# A nanobody against Sphingobium ferrous iron transport protein A

A methionine on a helix, near a valine and a leucine, gives this site on Sphingobium ferrous iron transport protein A a hydrophobic centre bordered by polar and charged residues.

Target sequence: MSRAINLSTTPETVQALCVRHNVGISTLEALPEGGCRVVLLNMVGADMVRLKMKDKIIKGTVIRSGQYHARAAGIRPR

Starting nanobody (VHH): QVQLQESGGGLVQAGGSLRLSCAASGNILSGHPNGWYRQAPGKEREFVAAISSGDNTFYADSVKGRFTISRDNAKNTVYLQMNSLKPEDTAVYYCASGASDYWGQGTQVTVSS

Co-folded model of the target and the binder:
Amino acid sequence: MSRAINLSTTPETVQALCVRHNVGISTLEALPEGGCRVVLLNMVGADMVRLKMKDKIIKGTVIRSGQYHARAAGIRPR
Amino acid sequence: QVQLQESGGGLVQAGGSLRLSCAASGNILSGHPNGWYRQAPGKEREFVAAISSGDNTFYADSVKGRFTISRDNAKNTVYLQMNSLKPEDTAVYYCASGASDYWGQGTQVTVSS
């Protein structure tokens, strides 16, 4: 089970959902190629976000902010 | 130290019902999301149901229509009503709170065919 989720929506949308349900966020990062990565404080919060945003979960590899400059010349489609 | 304690498990025939309870020793249920998880031997712990601080409910697809999560804030207790039980529901059931990263000790549910 993981508390980290990659989502094809904005950090603002994820934050609003979490506030509405009193779900604690550990980290929230915008992804360079769109979407965001959220880490929830606990598994209940993570599973609630997965259920509410099931159709927005990014499956597969994402580019993280710390990796952005290393991949600037060749962004692969996903 | 805050603890969660599950109770209400047991042996039941397929088609039967059980009601699980989760009592907290601290104020970690009211105002927070709470949930139920289960783990069968040799499998990963899986999500079963959750209830938000605003009493919205969420269920895994495998239990929708059969299980109902509820909360009684006055008793500091979360419940899982399990109806139409199937052998694949056999597992140790754990409750969890969105206020902490602690699990209860679990209660065994065994559904015989």
């Amino acid at each position: 089970m993981s508390r980290a989720i990659n989502l094809s929506t904005t950090p603002e949308t994820v934050q609003a959902l979490c506030v509405r349900h009193n779900v604690g966020i550990s980290t929230l990062e915008a992804l360079p190629e769109g979407g965001c990565r959220v880490v929830l404080l606990n598994m209940v919060g993570a599973d609630m976000v997965r259920l509410k945003m099931k159709d927005k979960i990014i499956k597969g590899t994402v580019i993280r902010s710390g990796q952005y400059h290393a991949r600037a010349a060749g962004i692969r489609p996903r | 130290q805050v603890q969660l304690q599950e109770s209400g498990g047991g042996l039941v025939q397929a088609g039967g019902s059980l009601r699980l309870s989760c009592a907290a020793s601290g104020n970690i249920l009211s105002g927070h999301p709470n949930g139920w998880y289960r783990q069968a031997p040799g499998k990963e712990r899986e999500f079963v149901a959750a209830i938000s601080s605003g009493d919205n409910t969420f269920y895994a697809d495998s239990v929708k229509g059969r299980f109902t999560i509820s909360r009684d804030n006055a008793k500091n207790t979360v419940y899982l009503q399990m109806n139409s039980l199937k052998p694949e529901d056999t597992a140790v059931y754990y409750c969890a709170s969105g206020a902490s990263d602690y699990w209860g000790q679990g209660t065994q549910v065994t559904v015989s065919s």

All structures were predicted and all binding outcomes inferred from them, with nothing measured. Residues are numbered sequentially along each chain, not by an antibody scheme.

In the starting model, the binder's Pro33, Ala50 and Phe58 surrounded that methionine, target Met48. Framework Tyr37 hydrogen-bonded to target Asp47, while Phe47 and Trp103 lay against the helical surface. Each candidate added substitutions to the running best, initially this design.

## S97T

Binder Ser97 in CDR3 grazed target Asn42 and Val44. With threonine, predicted binding was about the same, and the substitution was not kept. The extra methyl group found no new contact.

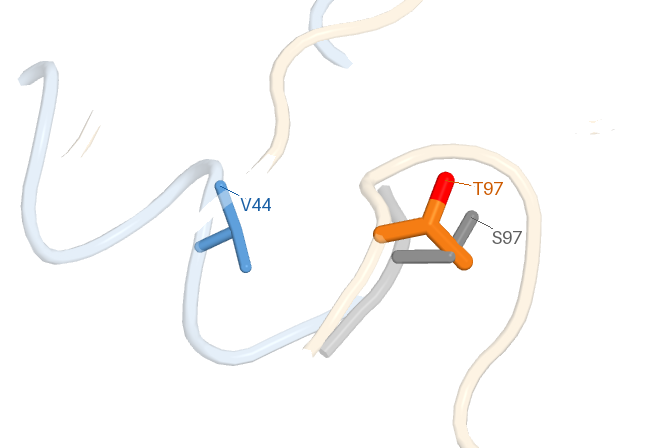
S97T beside target Val44, with the old side chain gray, the new one orange and the target blue. These views use one predicted model apiece and draw its polar contacts as dashes; a bond that most other predictions lack is treated as absent in the text.

## P33S/F58Y/A96I/D101Y

Binder Pro33 rested on target Asn22, Val44 and Met48, and Phe58 on Met48. Binder Ala96 brushed target Val44, and Asp101 skimmed target Leu41 to Met43. The candidate was predicted to bind far more weakly and was dropped. It had no reliable pose, so the cause remained unclear.

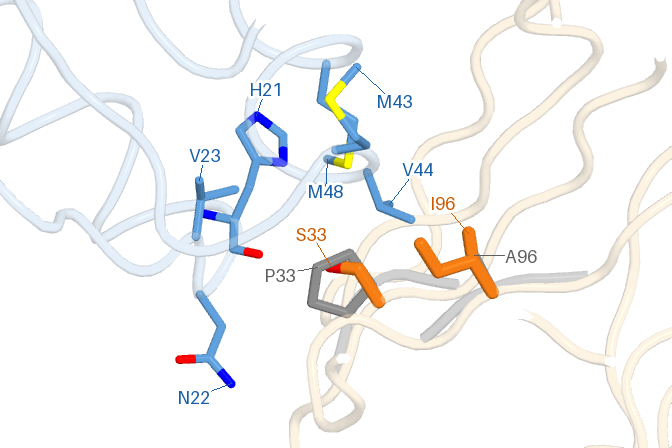
P33S and A96I overlaid on the earlier pose, near target Asn22, Val44 and Met48.

## N34P/G98E

Binder Asn34 in CDR1 lightly touched target Val44, and the Gly98 backbone in CDR3 hydrogen-bonded to target Asn42. The pair was predicted to diminish binding sharply and was discarded. No dependable complex emerged; adding proline or removing glycine may have restricted a needed backbone shape.

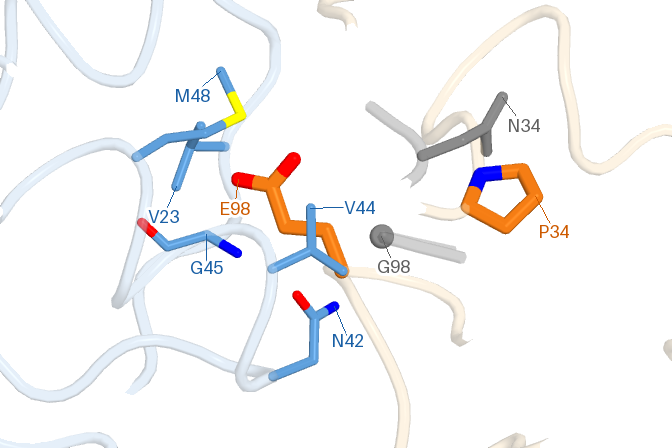
G98E and N34P overlaid on the earlier pose, near target Asn42 and Val44.

## P33R/S52N/Y59F/S97N

Besides Pro33 at the hydrophobic centre, this candidate replaced binder Ser52, which lay against target His21, and Tyr59 and Ser97, which made only glancing contacts. It was predicted to bind much more weakly and was set aside. Its placement was uncertain. Arginine may have fitted poorly in proline's space, though its effect was not isolated.

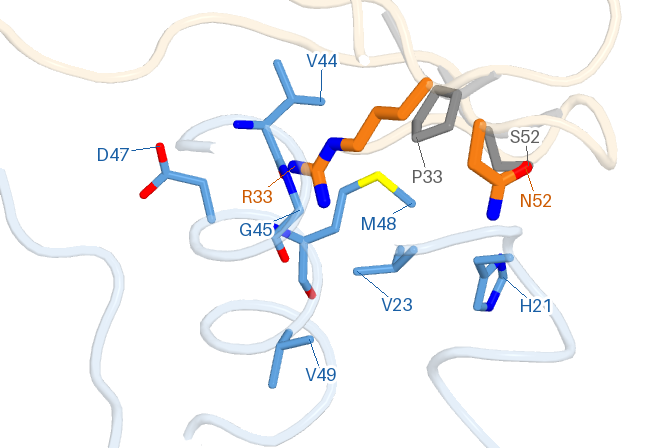
P33R and S52N overlaid on the earlier pose, near target His21, Val44 and Met48.

## G98L

Leucine replaced binder Gly98, whose backbone bonded to target Asn42. This was predicted to diminish binding, so glycine stayed. The binder could not be placed reliably, perhaps because the loop had little room for a side chain here.

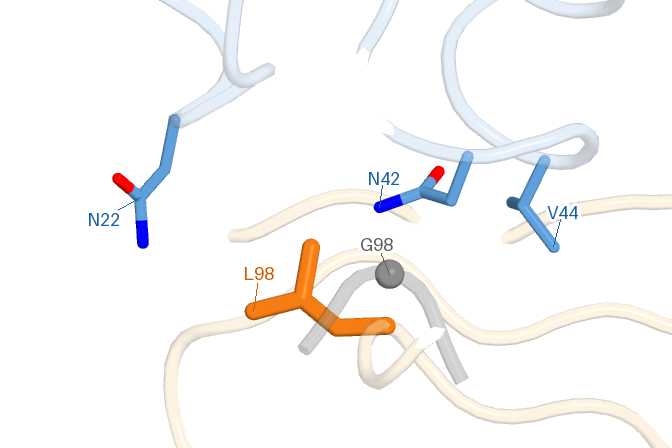
G98L with target Asn22, Asn42 and Val44.

## G35R/S97N

Binder Gly35 and Ser97 both sat just within reach of target Val44, with Ser97 also near Asn42. Predicted to bind far more weakly, the candidate was dropped. No trustworthy pose explained the loss, although arginine could have crowded the space that glycine left.

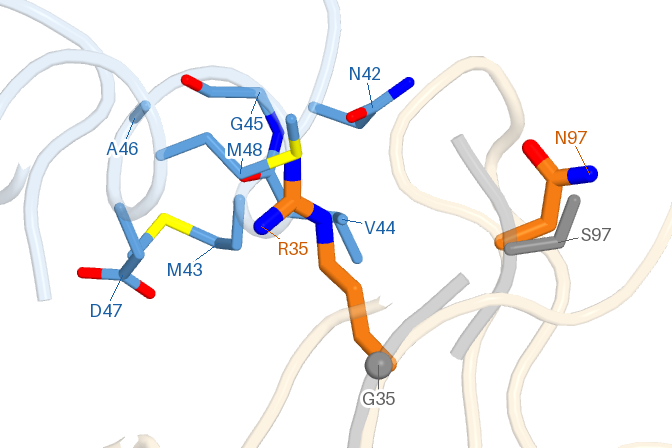
G35R and S97N overlaid on the earlier pose, near target Asn42, Val44 and Asp47.

## S53N

Binder Ser53 in CDR2 brushed target His21 and Asn22. Asparagine was predicted to boost binding, and this candidate became the running best. Its contacts stayed just as faint and did not explain the gain.

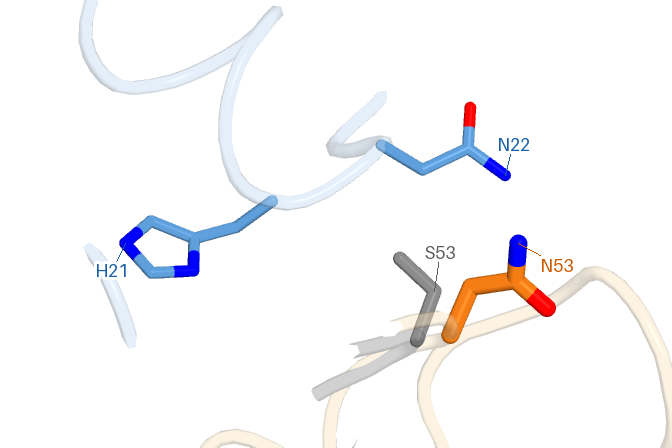
S53N beside target His21 and Asn22.

## F58S

In the running best, Phe58 of CDR2 covered target His21, Met48 and Leu51. The serine candidate was predicted to bind more weakly and was not kept. Ser58 only skimmed target Met48, Leu51 and Lys52, suggesting that the ring's broad surface mattered.

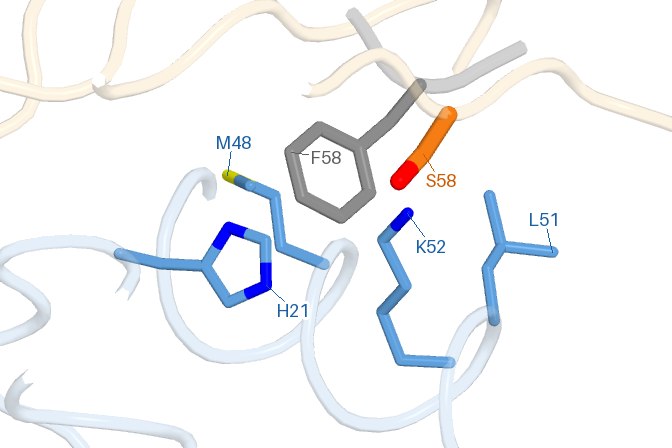
F58S with target His21, Met48, Leu51 and Lys52.

## S52E/Y59D

Binder Ser52 leaned on target His21, and Tyr59 grazed target Leu51. This candidate was predicted to bind more tightly, and both substitutions were carried forward.

Glu52 hydrogen-bonded to target His21, lay against Met48 and formed a salt bridge with target Lys52, while Asp59 had no steady contact. The binder's Ser100 backbone gained a bond to target Asn42, and Pro33 retained only its Val44 packing. Glutamate's reach and charge plausibly helped, but neither substitution was tested alone.

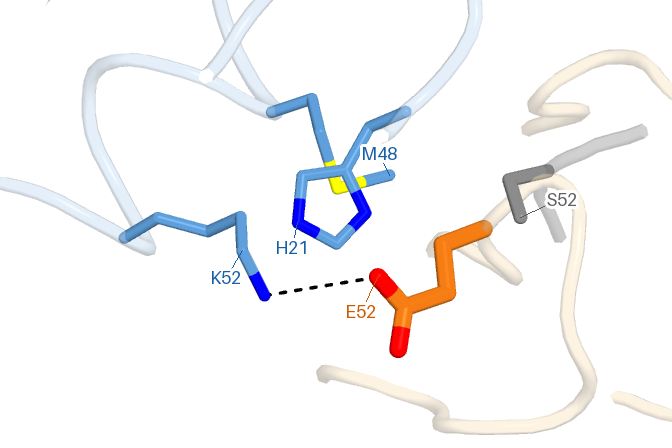
S52E with target His21, Met48 and Lys52.

## P33Q/N53I

Binder Pro33 sat on target Val44, while Asn53 now touched target His21 and bonded to the Arg20 backbone. The pair was predicted to diminish binding and was discarded. Gln33 bonded to the target Asn22 backbone and Ile53 rested on that residue, but binder Gly31 and His32 lost their bonds to it. The new contacts may not have repaid those losses.

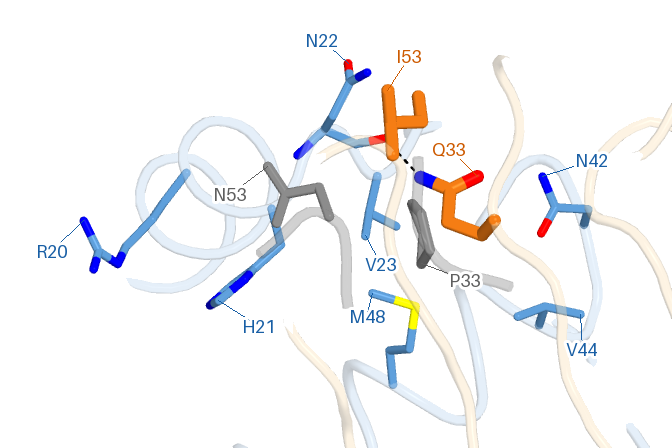
P33Q and N53I with target Arg20, His21, Asn22, Val44 and Met48.

## A50F/F58M/A96I/S100Y

Binder Ala50 and Ala96 brushed target Met48 and Val44, respectively. Phe58 covered target Met48, Leu51 and Lys52, and the Ser100 backbone bonded to target Asn42. The candidate was predicted to bind much more weakly and was dropped.

Phe50, Met58 and Ile96 all found hydrophobic contacts, but the backbone bond at position 100 disappeared, as did Glu52's bond to target His21. Added bulk may have disturbed the polar pairings.

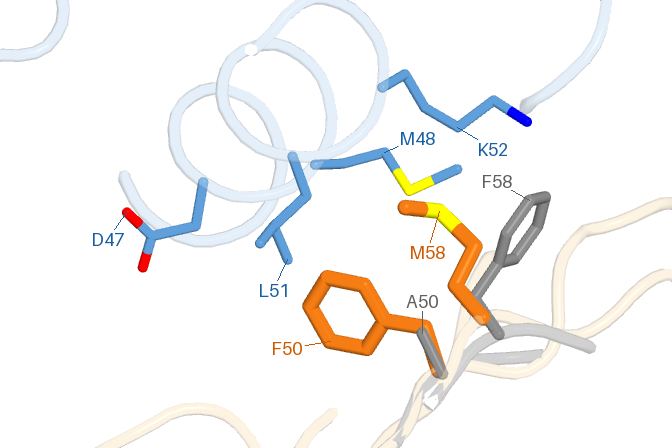
F58M and A50F near target Met48, Leu51 and Lys52, with the old binder overlaid on the new pose.

## E52N

Binder Glu52 engaged target His21, Met48 and Lys52. Asparagine was predicted to diminish binding, so glutamate remained. The shorter, neutral side chain merely rested on His21. Losing the hydrogen bond and salt bridge probably outweighed a new bridge between binder Asp61 and target Lys54.

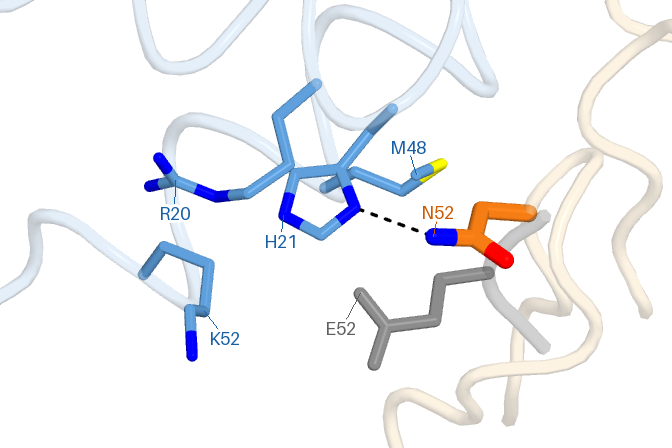
E52N with target Arg20, His21, Met48 and Lys52.

## P33A

Binder Pro33 in CDR1 lay against target Val44. With alanine, the nanobody was predicted to bind more weakly, and proline was retained. Ala33 touched target Met48 instead. Proline's ring may have both fitted Val44 and steadied the loop.

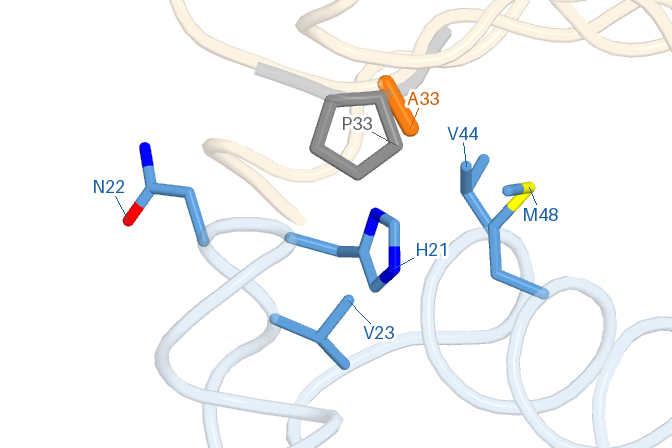
P33A with target Asn22, Val44 and Met48.

## N34Q/N53Q/F58Y/S100D

Binder Asn34 grazed target Val44, and Phe58 covered Met48, Leu51 and Lys52. Asn53 and Ser100 bonded to target Arg20 and Asn42, respectively. Predicted binding was essentially unchanged, and the running best stood.

Tyr58 gained a hydrogen bond to target Lys52, but Glu52 lost its salt bridge, and positions 53 and 100 lost their bonds. Gains and losses may have cancelled.

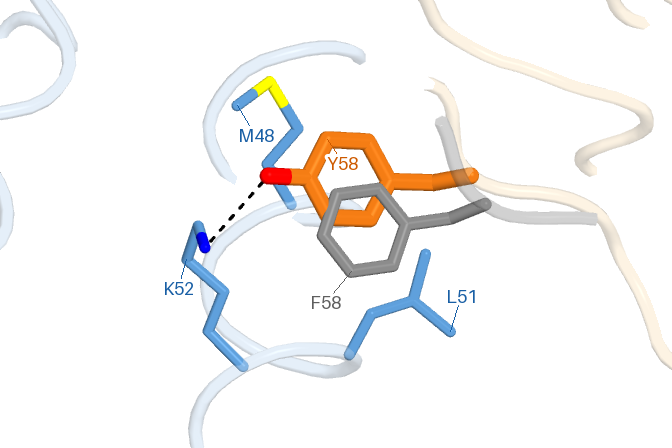
F58Y with target Met48, Leu51 and Lys52.

## G98Q

Glutamine replaced binder Gly98, the backbone partner of target Asn42. It was predicted to diminish binding greatly and was rejected. The backbone bond survived and Gln98 touched target Val23 and Asn42, but binder Pro33 came off Val44. A side chain here may have shifted the neighbouring loop.

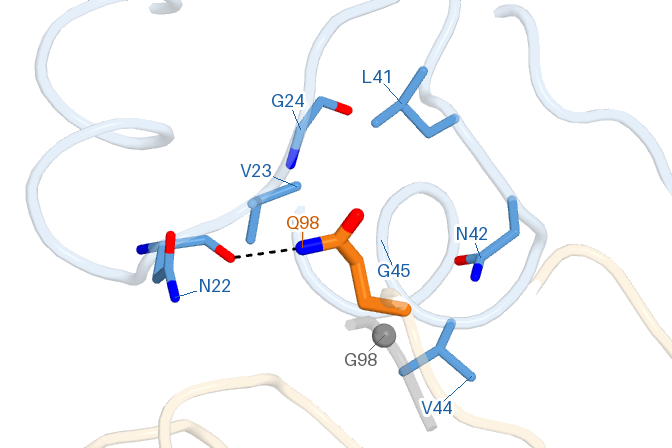
G98Q with target Val23, Asn42 and Val44.

## E52N/N53I/G54N/F58Y

In CDR2, Glu52 engaged target His21, Met48 and Lys52, and Asn53 contacted target Arg20 and His21. Gly54 had no steady partner, and Phe58 covered target Met48, Leu51 and Lys52. Together the substitutions were predicted to boost binding, giving a new running best.

Asn52 bonded to the backbone of target His21 and Asn22 and touched Met48. Tyr58 hydrogen-bonded to His21 while lying against it, Met48 and Lys52. Ile53 and Asn54 only brushed Asn22, and binder Asp61 paired with target Lys54. Since E52N alone had been unfavorable, asparagine's fit probably depended on the accompanying substitutions.

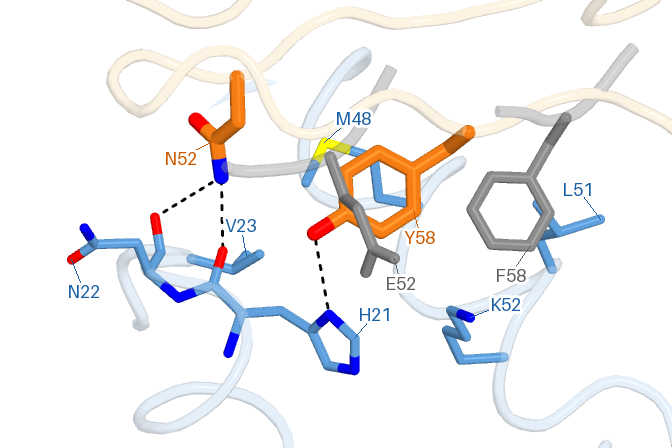
F58Y and E52N with target His21, Asn22, Met48 and Lys52.

## I53R/N54G/Y58F/D59Y

Binder Ile53 and Asn54 skimmed target Asn22, Tyr58 bonded to target His21, and Asp59 grazed target Leu51. The candidate was predicted to bind far more weakly and was discarded. Arg53 gained a bond to Asn22, while Phe58 kept the ring contacts but lost the His21 bond. The missing hydroxyl may have contributed, as might the more positive charge.

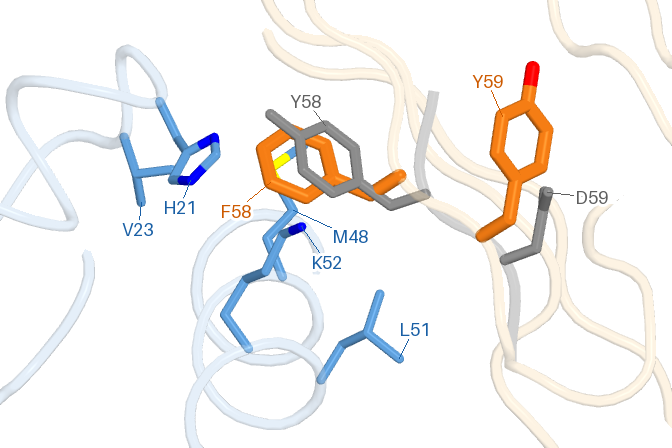
Y58F and D59Y with target His21, Met48, Leu51 and Lys52.

## Y58M

Binder Tyr58 bonded to target His21 and lay across it, Met48 and Lys52. Methionine was predicted to diminish binding sharply, so tyrosine stayed. Met58 reached only target Met48 and Leu51, suggesting that a flexible hydrophobic chain could not replace the ring and its hydroxyl.

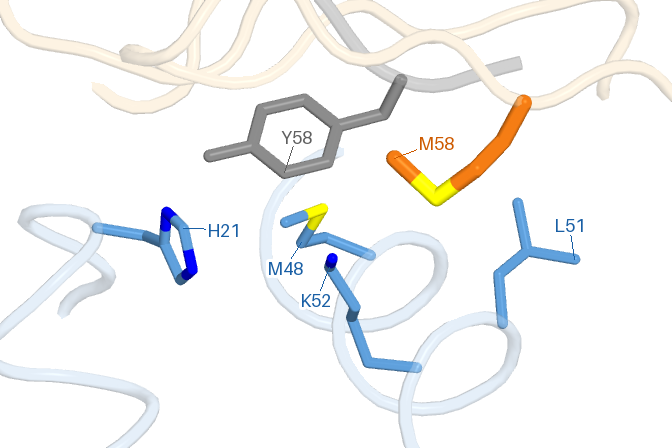
Y58M with target His21, Met48, Leu51 and Lys52.

## S52N/S53I/G54N/F58Y/Y59D

The overall best design carried these substitutions relative to the start, accumulated through S53N, S52E/Y59D and E52N/N53I/G54N/F58Y. It was predicted to bind far more tightly than the starting nanobody, with a confidently modelled interface.

Final sequence: QVQLQESGGGLVQAGGSLRLSCAASGNILSGHPNGWYRQAPGKEREFVAAININDNTYDADSVKGRFTISRDNAKNTVYLQMNSLKPEDTAVYYCASGASDYWGQGTQVTVSS

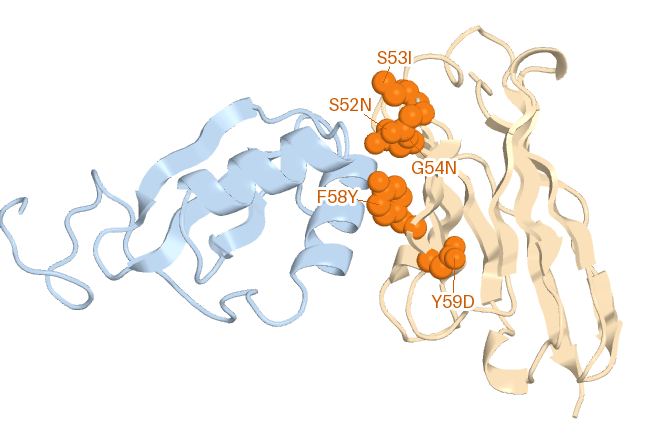
The final complex, with the target pale blue, the binder pale orange and side chains that differ from the start as orange spheres.

## What this target wants from a binder

The predictions favored a CDR2 that covered target Met48 while hydrogen-bonding around His21. That meant an aromatic ring at binder position 58, tyrosine in the best design, and a polar side chain at 52. Glutamate was preferred to asparagine alongside Phe58, whereas asparagine suited the loop containing Ile53, Asn54 and Tyr58.

The rest of the modelled interface paired binder Pro33 with target Val44, Ala50 with Met48, Tyr37 and Phe47 with Asp47, and Trp103 with Met43. Binder Asp61 bridged to target Lys54, though it also did so in candidates predicted to bind more weakly.

The predictions favored keeping Pro33 and Gly98, since every candidate that replaced either lost ground. They also argued against removing the ring at 58 and, less conclusively, against bulky residues at 35, 50 and 96, which were tried only in combinations.